# Reading a minibinder interface on holo-[acyl-carrier-protein] synthase

The surface this binder covers has a hydrophobic middle of phenylalanines, valine and leucine. Around it lie arginines and lysines, a histidine, an acidic spot and a loop with exposed backbone. It belongs to holo-[acyl-carrier-protein] synthase from Bacillota, and the binder is a helical protein of 93 residues.

Target sequence: MMIQTGIDLIEVARIAKSMQKQRFMQHVFSPQEQEMFEKRGKNPQTVAVNFAAKEALSKALGTGIRGFALNEISLLRDEFGKPYFQLSGKILEIVQKNRYKLSVSVTHTKEYASAVVVCYGGIEP

Starting binder: GEAEKKAEQRRQAQNAKDVFDAMKAEGKLTKEEAALMDQIVALMEEGDPANLPEISKLAEQLFDSLEKNHGQAAAEEAFTPYLRFMRAYGFPF

This is the structural model for those sequences.
């Protein structure tokens, strides 16, 4: 069994400034995430958590991954508010091909958002 | 510290170069797009924060051309290394 982790920390204020730019929102976040943000009042902490989760997952999968967009990684919430990933494109292909399982934990304060992703399982020799 | 920040900035400039080189190698880019990529990377490699506004200006031209000529996915692919580079300087994306 393989275990890889990724961690990311980002200032909420930086995200709040960047989210005023339409290209940032459209290129970084999926339509499903953008809809979720609108329903939750476009709270900068929520957006920052989702950004940190994408970066954490990318790190957990490795630095050699190319040919994907960050909006292929969606961090959504279930009916109980629990975060989960919904993947598409290149990222989905990698996770499915390698039979990875993902665990995500997120938190924020007024000033910072953080995410930890654990990527585990996989095909063993 | 300052040495670690500079190392991260260099890593992200190299990452952008690697992604842009791979996109150029696919043979689909216009000459103008390839030239914009070269200019952006050259400015990134200089390591001078004074270059950030010009990098942003050239990057917007690149993203507009990529989206127009190759679709939103191509622009999104190029946006990721640009975002990570700008993040290494603490500059808004």
């Amino acid at each position: 069994m393989m275990i890889q982790t990724g961690i990311d920390l980002i200032e909420v204020a930086r995200i709040a400034k960047s989210m005023q730019k339409q290209r940032f929102m459209q290129h970084v976040f999926s339509p499903q995430e953008q809809e979720m943000f609108e329903k939750r009042g476009k709270n900068p902490q929520t957006v920052a958590v989702n950004f940190a989760a994408k970066e954490a997952l990318s790190k957990a999968l490795g630095t050699g991954i190319r040919g994907f967009a960050l909006n292929e990684i969606s961090l959504l919430r279930d009916e109980f508010g629990k975060p989960y990933f919904q993947l598409s494109g290149k990222i989905l292909e990698i996770v499915q091909k390698n039979r990875y399982k993902l665990s995500v934990s997120v938190t924020h304060t007024k000033e910072y958002a953080s995410a930890v992703v654990v990527c585990y399982g996989g095909i063993e020799p | 510290g300052e040495a670690e920040k500079k190392a991260e900035q260099r890593r992200q400039a190299q990452n952008a170069k690697d992604v842009f080189d791979a996109m150029k190698a696919e043979g689909k880019l216009t000459k103008e797009e390839a030239a914009l990529m070269d200019q952006i990377v050259a400015l990134m490699e200089e390591g001078d924060p004074a270059n950030l506004p010009e990098i942003s200006k050239l990057a917007e031209q690149l993203f507009d051309s990529l989206e127009k000529n190759h679709g939103q996915a191509a622009a999104e692919e190029a946006f990721t290394p640009y975002l990570r580079f700008m993040r290494a300087y603490g500059f808004p994306f």

All structures here, and all gains, losses and ties, are computed rather than measured. Each variant is made from the running best, initially the starting binder, and its mutations carry forward only if it takes the lead.

Variant 1. Glu67Trp/Pro92Glu replaces a helix 3 glutamate that forms a salt bridge with the target's Arg23, and a tail proline resting on the target's Lys17. This binder is predicted to engage the target far less tightly than the running best does. It has no reliable bound position, so there are no new contacts to read. Losing the charge pair or loosening the tail could be responsible.

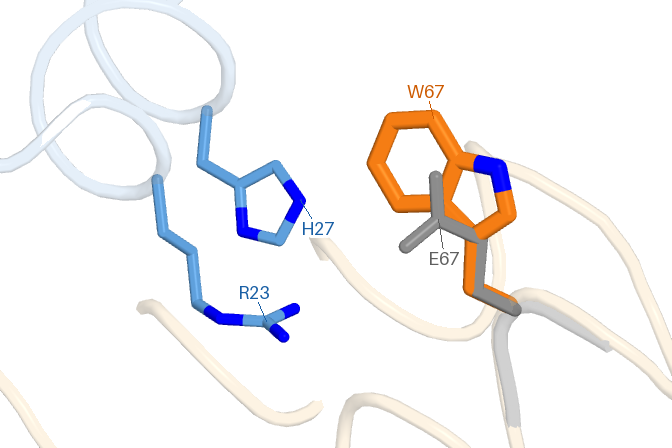
Glu67Trp overlaid on the earlier pose, with the old side chain gray, the new one orange and target residues Arg23 and His27 blue. Throughout, dashed lines are the polar contacts of just the one model drawn; the discussion ignores those that don't recur across predictions.

Variant 2. Glu76Ala/Thr80Met changes helix 4, where Glu76 touches the target's His27 and hydrogen-bonds to its Asn71, and Thr80 lies against its Leu70. The pair is likely a large benefit for binding, and becomes the running best. Ala76 still touches His27, binder Glu67 now leans on that ring too, and Met80 reaches target Phe68 as well as Leu70. Removing a charge from the interface may help, although neither mutation is tested alone.

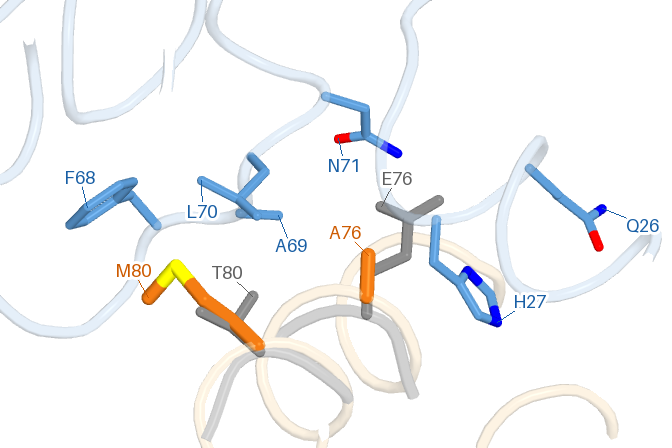
Glu76Ala/Thr80Met beside target His27, Phe68, Leu70 and Asn71.

Variant 3. Ala22Met/Glu77Gly alters a helix 1 alanine with no regular target partner and a helix 4 glutamate that meets the target's Gly67. Predicted binding holds steady, so the running best stays. Met22 reaches target Arg66, while Gly77 only grazes the same loop. A small gain may offset a small loss.

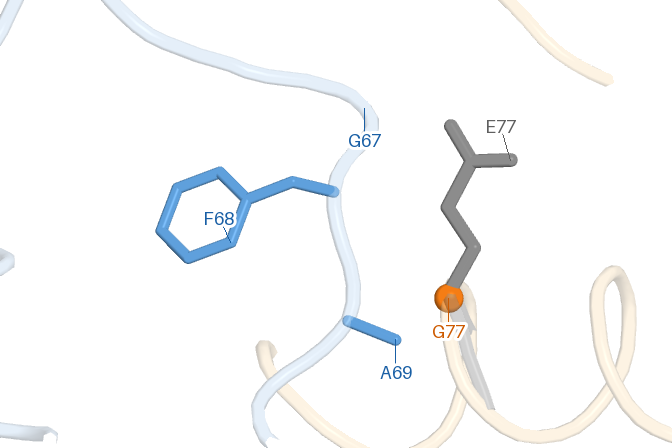
Glu77Gly next to target Gly67, Phe68 and Ala69.

Variant 4. Gln72His/Met80Trp puts rings into helix 4, where Gln72 hydrogen-bonds to the target's Gln26 and Met80 covers its Phe68 and Leu70. Modelled recognition is poorer than in the running best. Trp80 keeps the same partners, and His72 bonds to target Asn71 and the Gln26 backbone. Elsewhere, binder Glu67 and Arg87 lose their salt bridges to target Arg23 and Glu55, respectively, suggesting that the added bulk shifts how the binder sits.

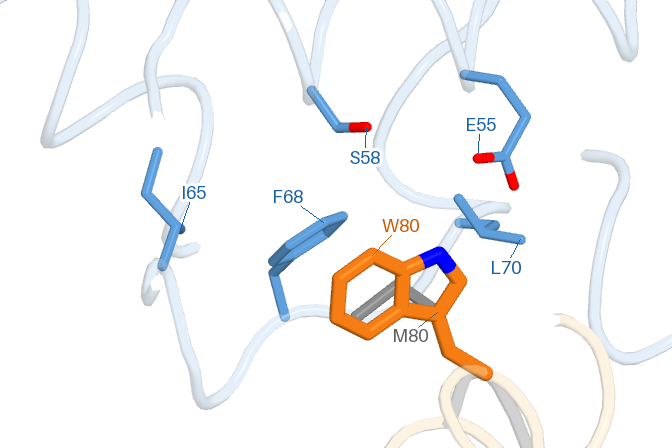
Met80Trp with target Glu55, Ser58, Phe68 and Leu70.

Variant 5. Glu77Val/Arg87Glu changes the neighbor of target Gly67 and reverses a charge further along helix 4. There, Arg87 pairs with the target's Asp8 and Glu55 and bonds to its Leu9 backbone. This binder is expected to hold the target much less tightly than the running best. Val77 adds contact with target Phe68, but Glu87 puts a negative charge beside Glu55. Repulsion in place of attraction is the likely problem.

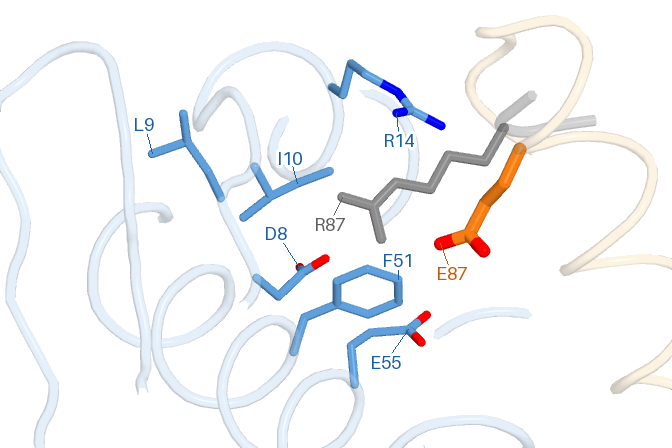
Arg87Glu among target Asp8, Leu9, Arg14 and Glu55.

Variant 6. Glu67Ala/Pro92Asp removes the glutamate that now engages both Arg23 and His27 on the target, along with the proline against target Lys17. The combination is likely very detrimental to binding relative to the running best. No dependable bound arrangement emerges. Large and small replacements at position 67 have fared alike, but each comes with an acid at 92, so either site could be the cause.

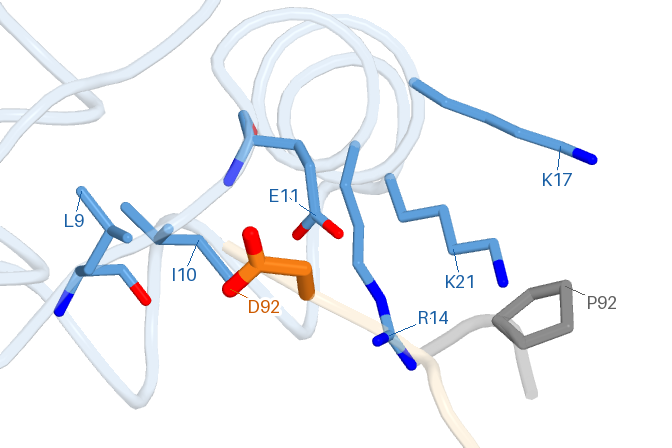
Pro92Asp overlaid on the earlier pose, near target Arg14, Lys17 and Lys21.

Variant 7. Gln72Asn/Glu77Ile shortens the amide that bonds to the target's Gln26 and places a branched hydrophobic residue by its Gly67. Computed binding deteriorates sharply versus the running best. The binder's placement is uncertain. Asparagine may be too short to reach Gln26, but there are no trustworthy contacts to separate the effects of the two mutations.

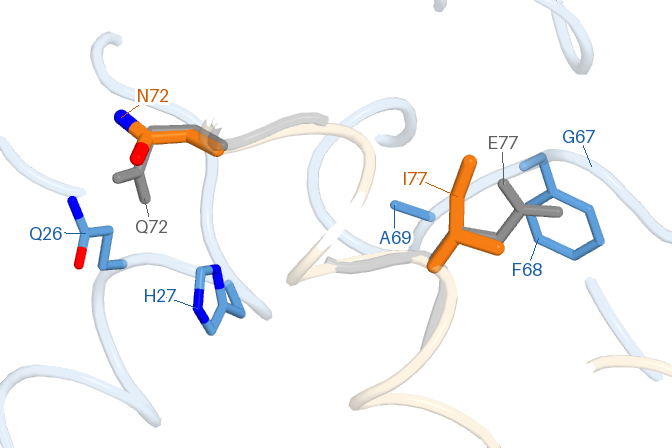
Gln72Asn/Glu77Ile overlaid on the earlier pose, with target Gln26, His27, Gly67 and Phe68.

Variant 8. Gln72Tyr/Ala75Leu enlarges the partner of target Gln26 and a helix 4 alanine that just brushes target His27. Predicted recognition is far poorer than in the running best. The variant finds no convincing position on the target. One possibility is that this end of helix 4 has too little room for both larger side chains.

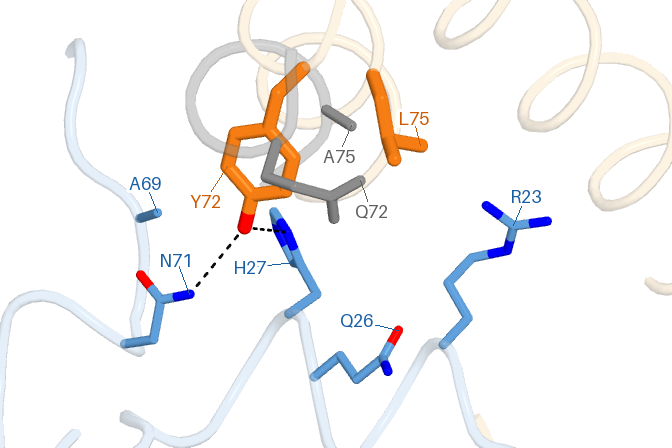
Gln72Tyr/Ala75Leu near target Gln26, His27 and Asn71.

Variant 9. Arg87Thr/Phe91Met replaces the arginine bridging target Asp8 and Glu55, and a tail residue whose backbone bonds to target Arg14. This binder is modelled to engage far less tightly than the running best. Met91 preserves the backbone bond, but Thr87 makes no salt bridge, and binder Arg84 loses its bond to target Ser58. Since threonine is uncharged, the result suggests that losing the arginine is costly even without repulsion.

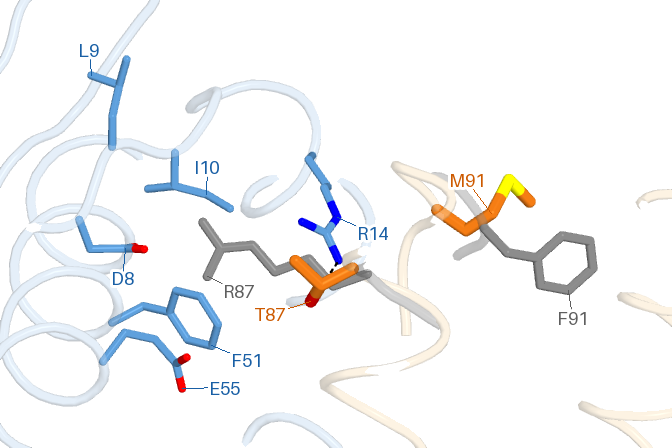
Arg87Thr/Phe91Met with target Asp8, Arg14 and Glu55.

Variant 10. Phe63Tyr/Phe93Ile changes a helix 3 ring lying on the target's Arg23 and the terminal ring nestled among its Arg14, Ser18, Phe24 and Phe51. Relative to the running best, the pair is likely to harm binding greatly. Tyr63 stays on Arg23. Ile93 gains a backbone bond to target Lys21 but keeps only Phe24 of its former partners, so it probably underfills the hollow that the ring occupies.

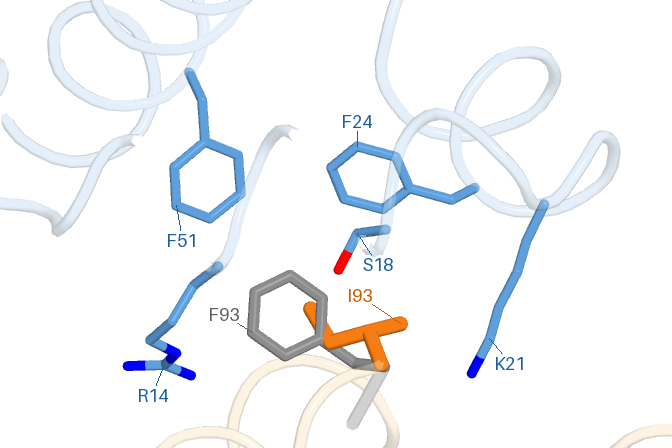
Phe93Ile among target Arg14, Ser18, Lys21, Phe24 and Phe51.

Variant 11. Ala75Ser/Gly90Gln adds polar groups at a helix 4 position and a tail position that lightly touch the target's His27 and Arg14, respectively. Predicted binding is about level with the running best, and neither mutation is kept. Ser75 hydrogen-bonds to His27, while Gln90 remains peripheral. The new bond may do little more than replace one with water.

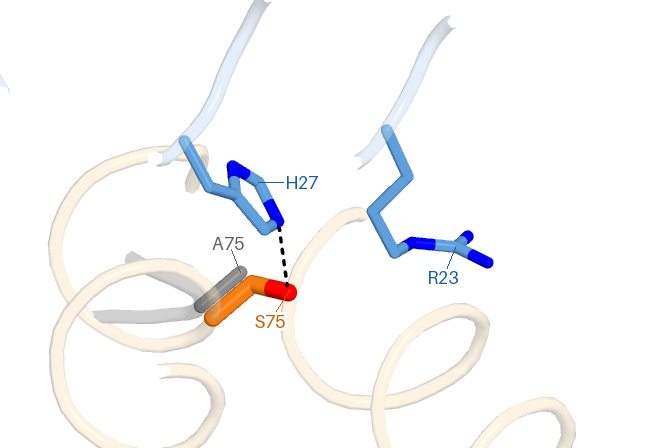
Ala75Ser beside target Arg23 and His27.

Variant 12. Glu67Ser/Arg87Leu removes the charge facing target Arg23 and the charge facing target Asp8 and Glu55. Computed recognition falls far below that of the running best. The model cannot place this binder with confidence, plausibly because it has lost electrostatic anchors on separate parts of the surface. Leucine offers bulk but cannot pair with an acid.

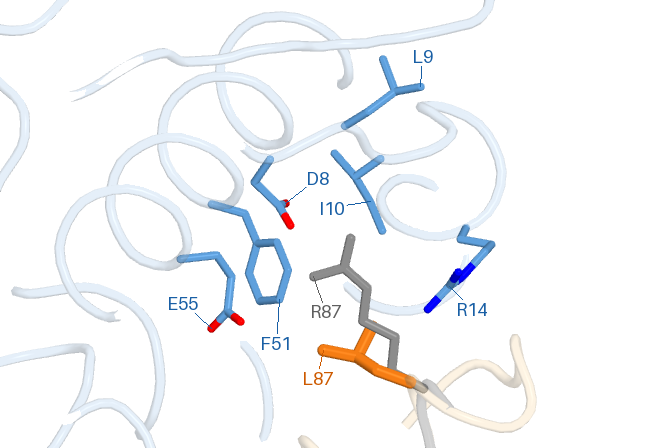
Arg87Leu near target Asp8, Phe51 and Glu55.

Variant 13. Glu60Asp/Glu67Asp shortens two helix 3 glutamates that pair with the target's Arg23, the second also bonding to its His27. This binder is predicted to grip much less tightly than the running best. Asp60 keeps its salt bridge, but Asp67 scarcely reaches either partner, and binder Arg84 loses its bond to target Ser58. With charge unchanged, side-chain length appears to matter, though aspartate's weaker preference for helices may contribute.

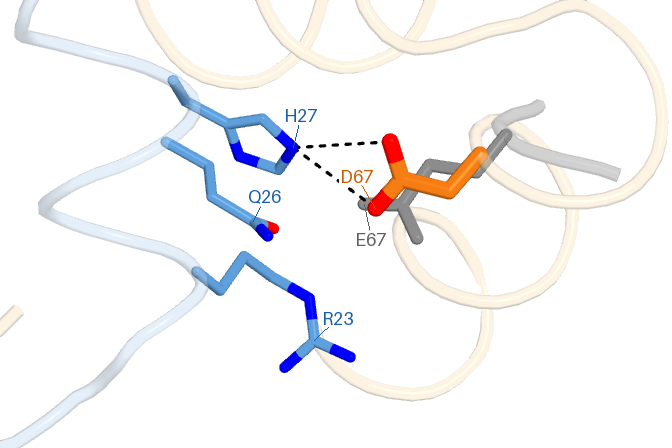
Glu67Asp with target Arg23, Gln26 and His27.

Variant 14. Glu77Ile/Met80Thr replaces the acid beside target Gly67 and restores threonine where methionine covers target Phe68 and Leu70. The pair is likely beneficial for binding and becomes the running best, with Ala76 retained. Ile77 lies against Gly67 and Phe68, Thr80 hydrogen-bonds to the backbone of Phe68 and Leu70, and binder Asn15 and Val19 pick up target Arg66. This loop seems to suit hydrophobic contact combined with a small polar partner. Ile77 also appears in variant 7, so that loss may stem from Asn72 or from pairing Ile77 with Met80.

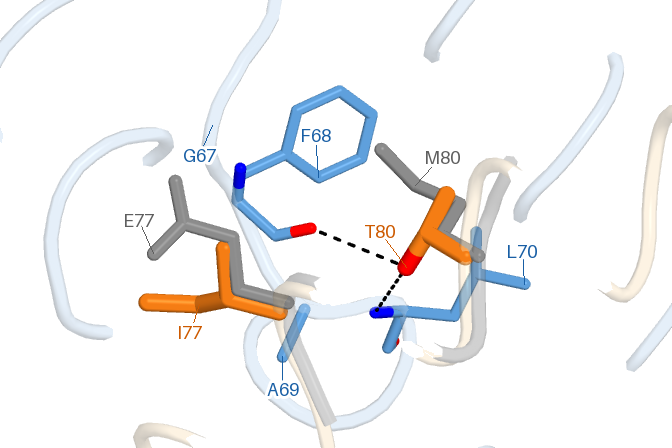
Glu77Ile/Met80Thr along target Gly67, Phe68, Ala69 and Leu70.

Variant 15. Glu60Lys/Phe79Asp reverses a charge that now only skims target Arg23, and replaces a helix 4 ring surrounded by the target's Arg23, Phe24, His27 and Val28. Expected binding drops steeply versus the running best. No credible complex results. Burying aspartate in a largely hydrophobic site is probably expensive, and Lys60 may also repel Arg23.

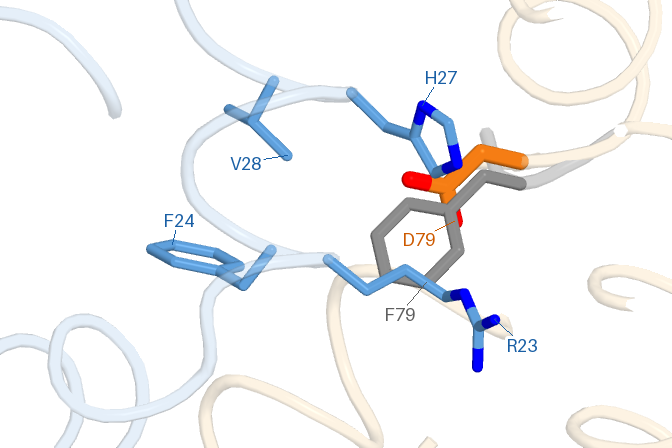
Phe79Asp overlaid on the earlier pose, among target Arg23, Phe24, His27 and Val28.

Variant 16. Phe63Trp/Ala75Gln enlarges the ring on target Arg23 and the alanine at the edge of target His27. Modelled recognition is much poorer than in the running best. Trp63 still meets Arg23 and Gln75 bonds to His27, but binder Glu67 loses its hold on His27 and binder Phe79 comes away from Arg23. The larger side chains may crowd out neighbors that already fit well.

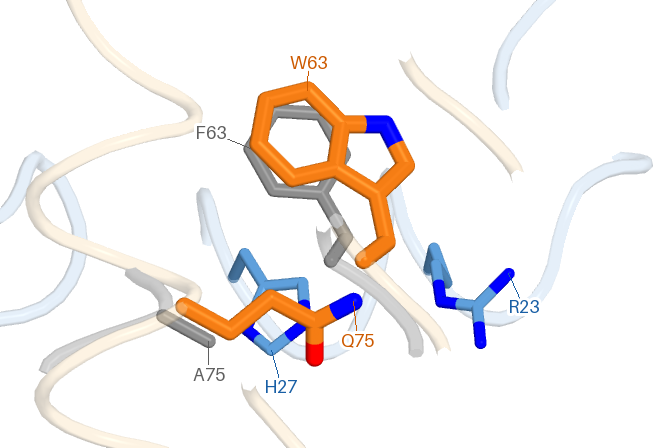
Phe63Trp/Ala75Gln around target Arg23 and His27.

Variant 17. Ala75Ser/Met86Tyr changes the alanine near target His27 and a helix 4 methionine whose backbone bonds to target Arg14. This binder is predicted to engage about as tightly as the running best, which stays in place. Ser75 again bonds to His27. Tyr86 hardly contacts Arg14, while the backbone of binder Phe93 gains bonds to target Ser18 and Lys21. These polar exchanges apparently add up to little.

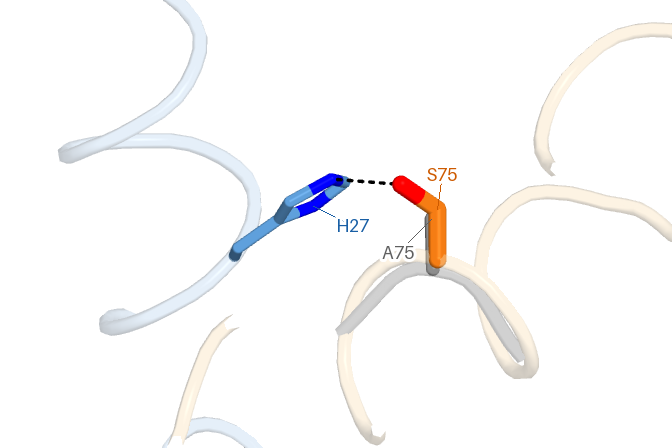
Ala75Ser next to target His27.

Variant 18. Glu60Pro/Phe93Glu alters a helix 3 residue on the fringe of target Arg23, and the terminal ring seated against target Arg14, Ser18, Phe24 and Phe51. The pair is likely highly detrimental to binding compared with the running best. Its bound geometry is unresolved. Proline can disrupt a helix and glutamate is a poor match for aromatic neighbors, so either could explain the result.

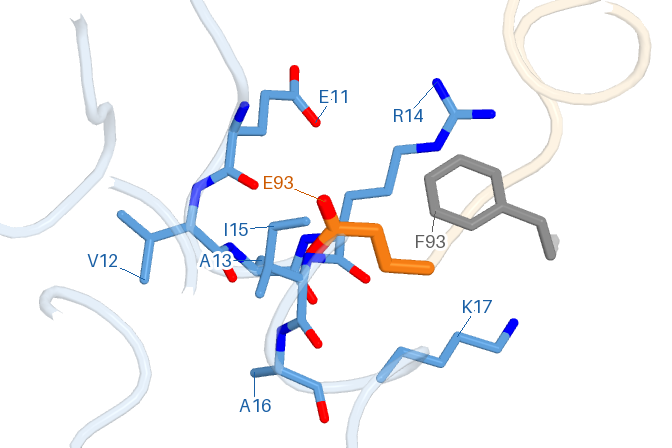
Phe93Glu overlaid on the earlier pose, near target Arg14, Ile15 and Lys17.

Variant 19. Ile77Leu/Arg84Gln reshapes the side chain on target Gly67 and Phe68, and removes a helix 4 arginine that pairs with target Glu55 and bonds to target Ser58. Computed binding is essentially unchanged, and the running best stands. Leu77 keeps the same loop partners, Gln84 makes only glancing contacts, and binder Arg87 gains contact with target Phe51. Binder Asn15 and Val19 also let go of target Arg66. The contacts do not readily explain why these losses cost so little.

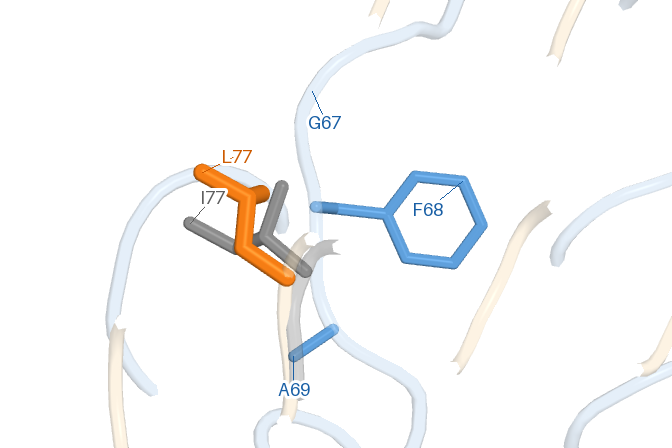
Ile77Leu beside target Gly67, Phe68 and Ala69.

The best design overall is variant 14, which has a confidently modelled interface and is predicted to bind far better than the start. Because position 80 returns to threonine, its only net mutations are Glu76Ala/Glu77Ile.

Final binder: GEAEKKAEQRRQAQNAKDVFDAMKAEGKLTKEEAALMDQIVALMEEGDPANLPEISKLAEQLFDSLEKNHGQAAAAIAFTPYLRFMRAYGFPF

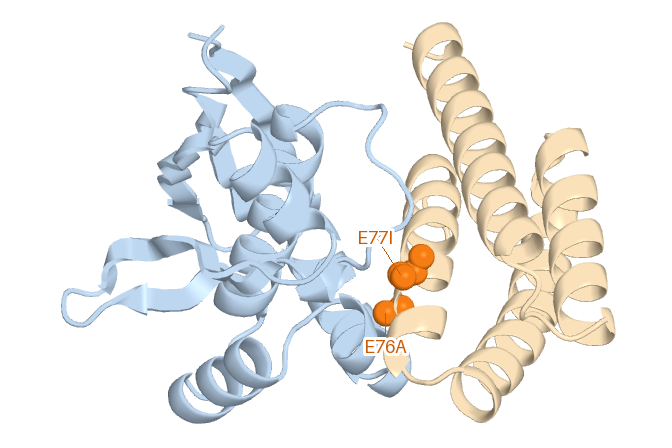
The final complex, with the target pale blue, the binder pale orange and the side chains that differ from the start as orange spheres.

For this target, the predictions favor a hydrophobic core supplied by helix 4 and the tail. Binder Phe79 sits against target Phe24, His27 and Val28, while binder Leu83 and Phe93 meet target Phe24 and Phe51. Beside that core, they favor nonpolar residues over the glutamate pair at 76 and 77, with alanine facing the target's His27 and isoleucine or leucine on its Gly67 and Phe68. Threonine at 80 complements them by bonding to the target's backbone.

They also favor long charged side chains at binder positions 67 and 87: glutamate to reach target Arg23 and His27, and arginine to reach target Asp8 and Glu55. Every variant that changes either is predicted to bind far worse, whereas binder Arg84 appears replaceable. Since all mutations come in pairs, these assignments remain inferences. The predictions argue against shortening or neutralizing Glu67 and Arg87, giving up the rings at 79 and 93, or adding bulk around the target's Arg23 and His27. They also counsel keeping binder Gln72 and Pro92, whose replacements appear only in variants with weaker predicted binding.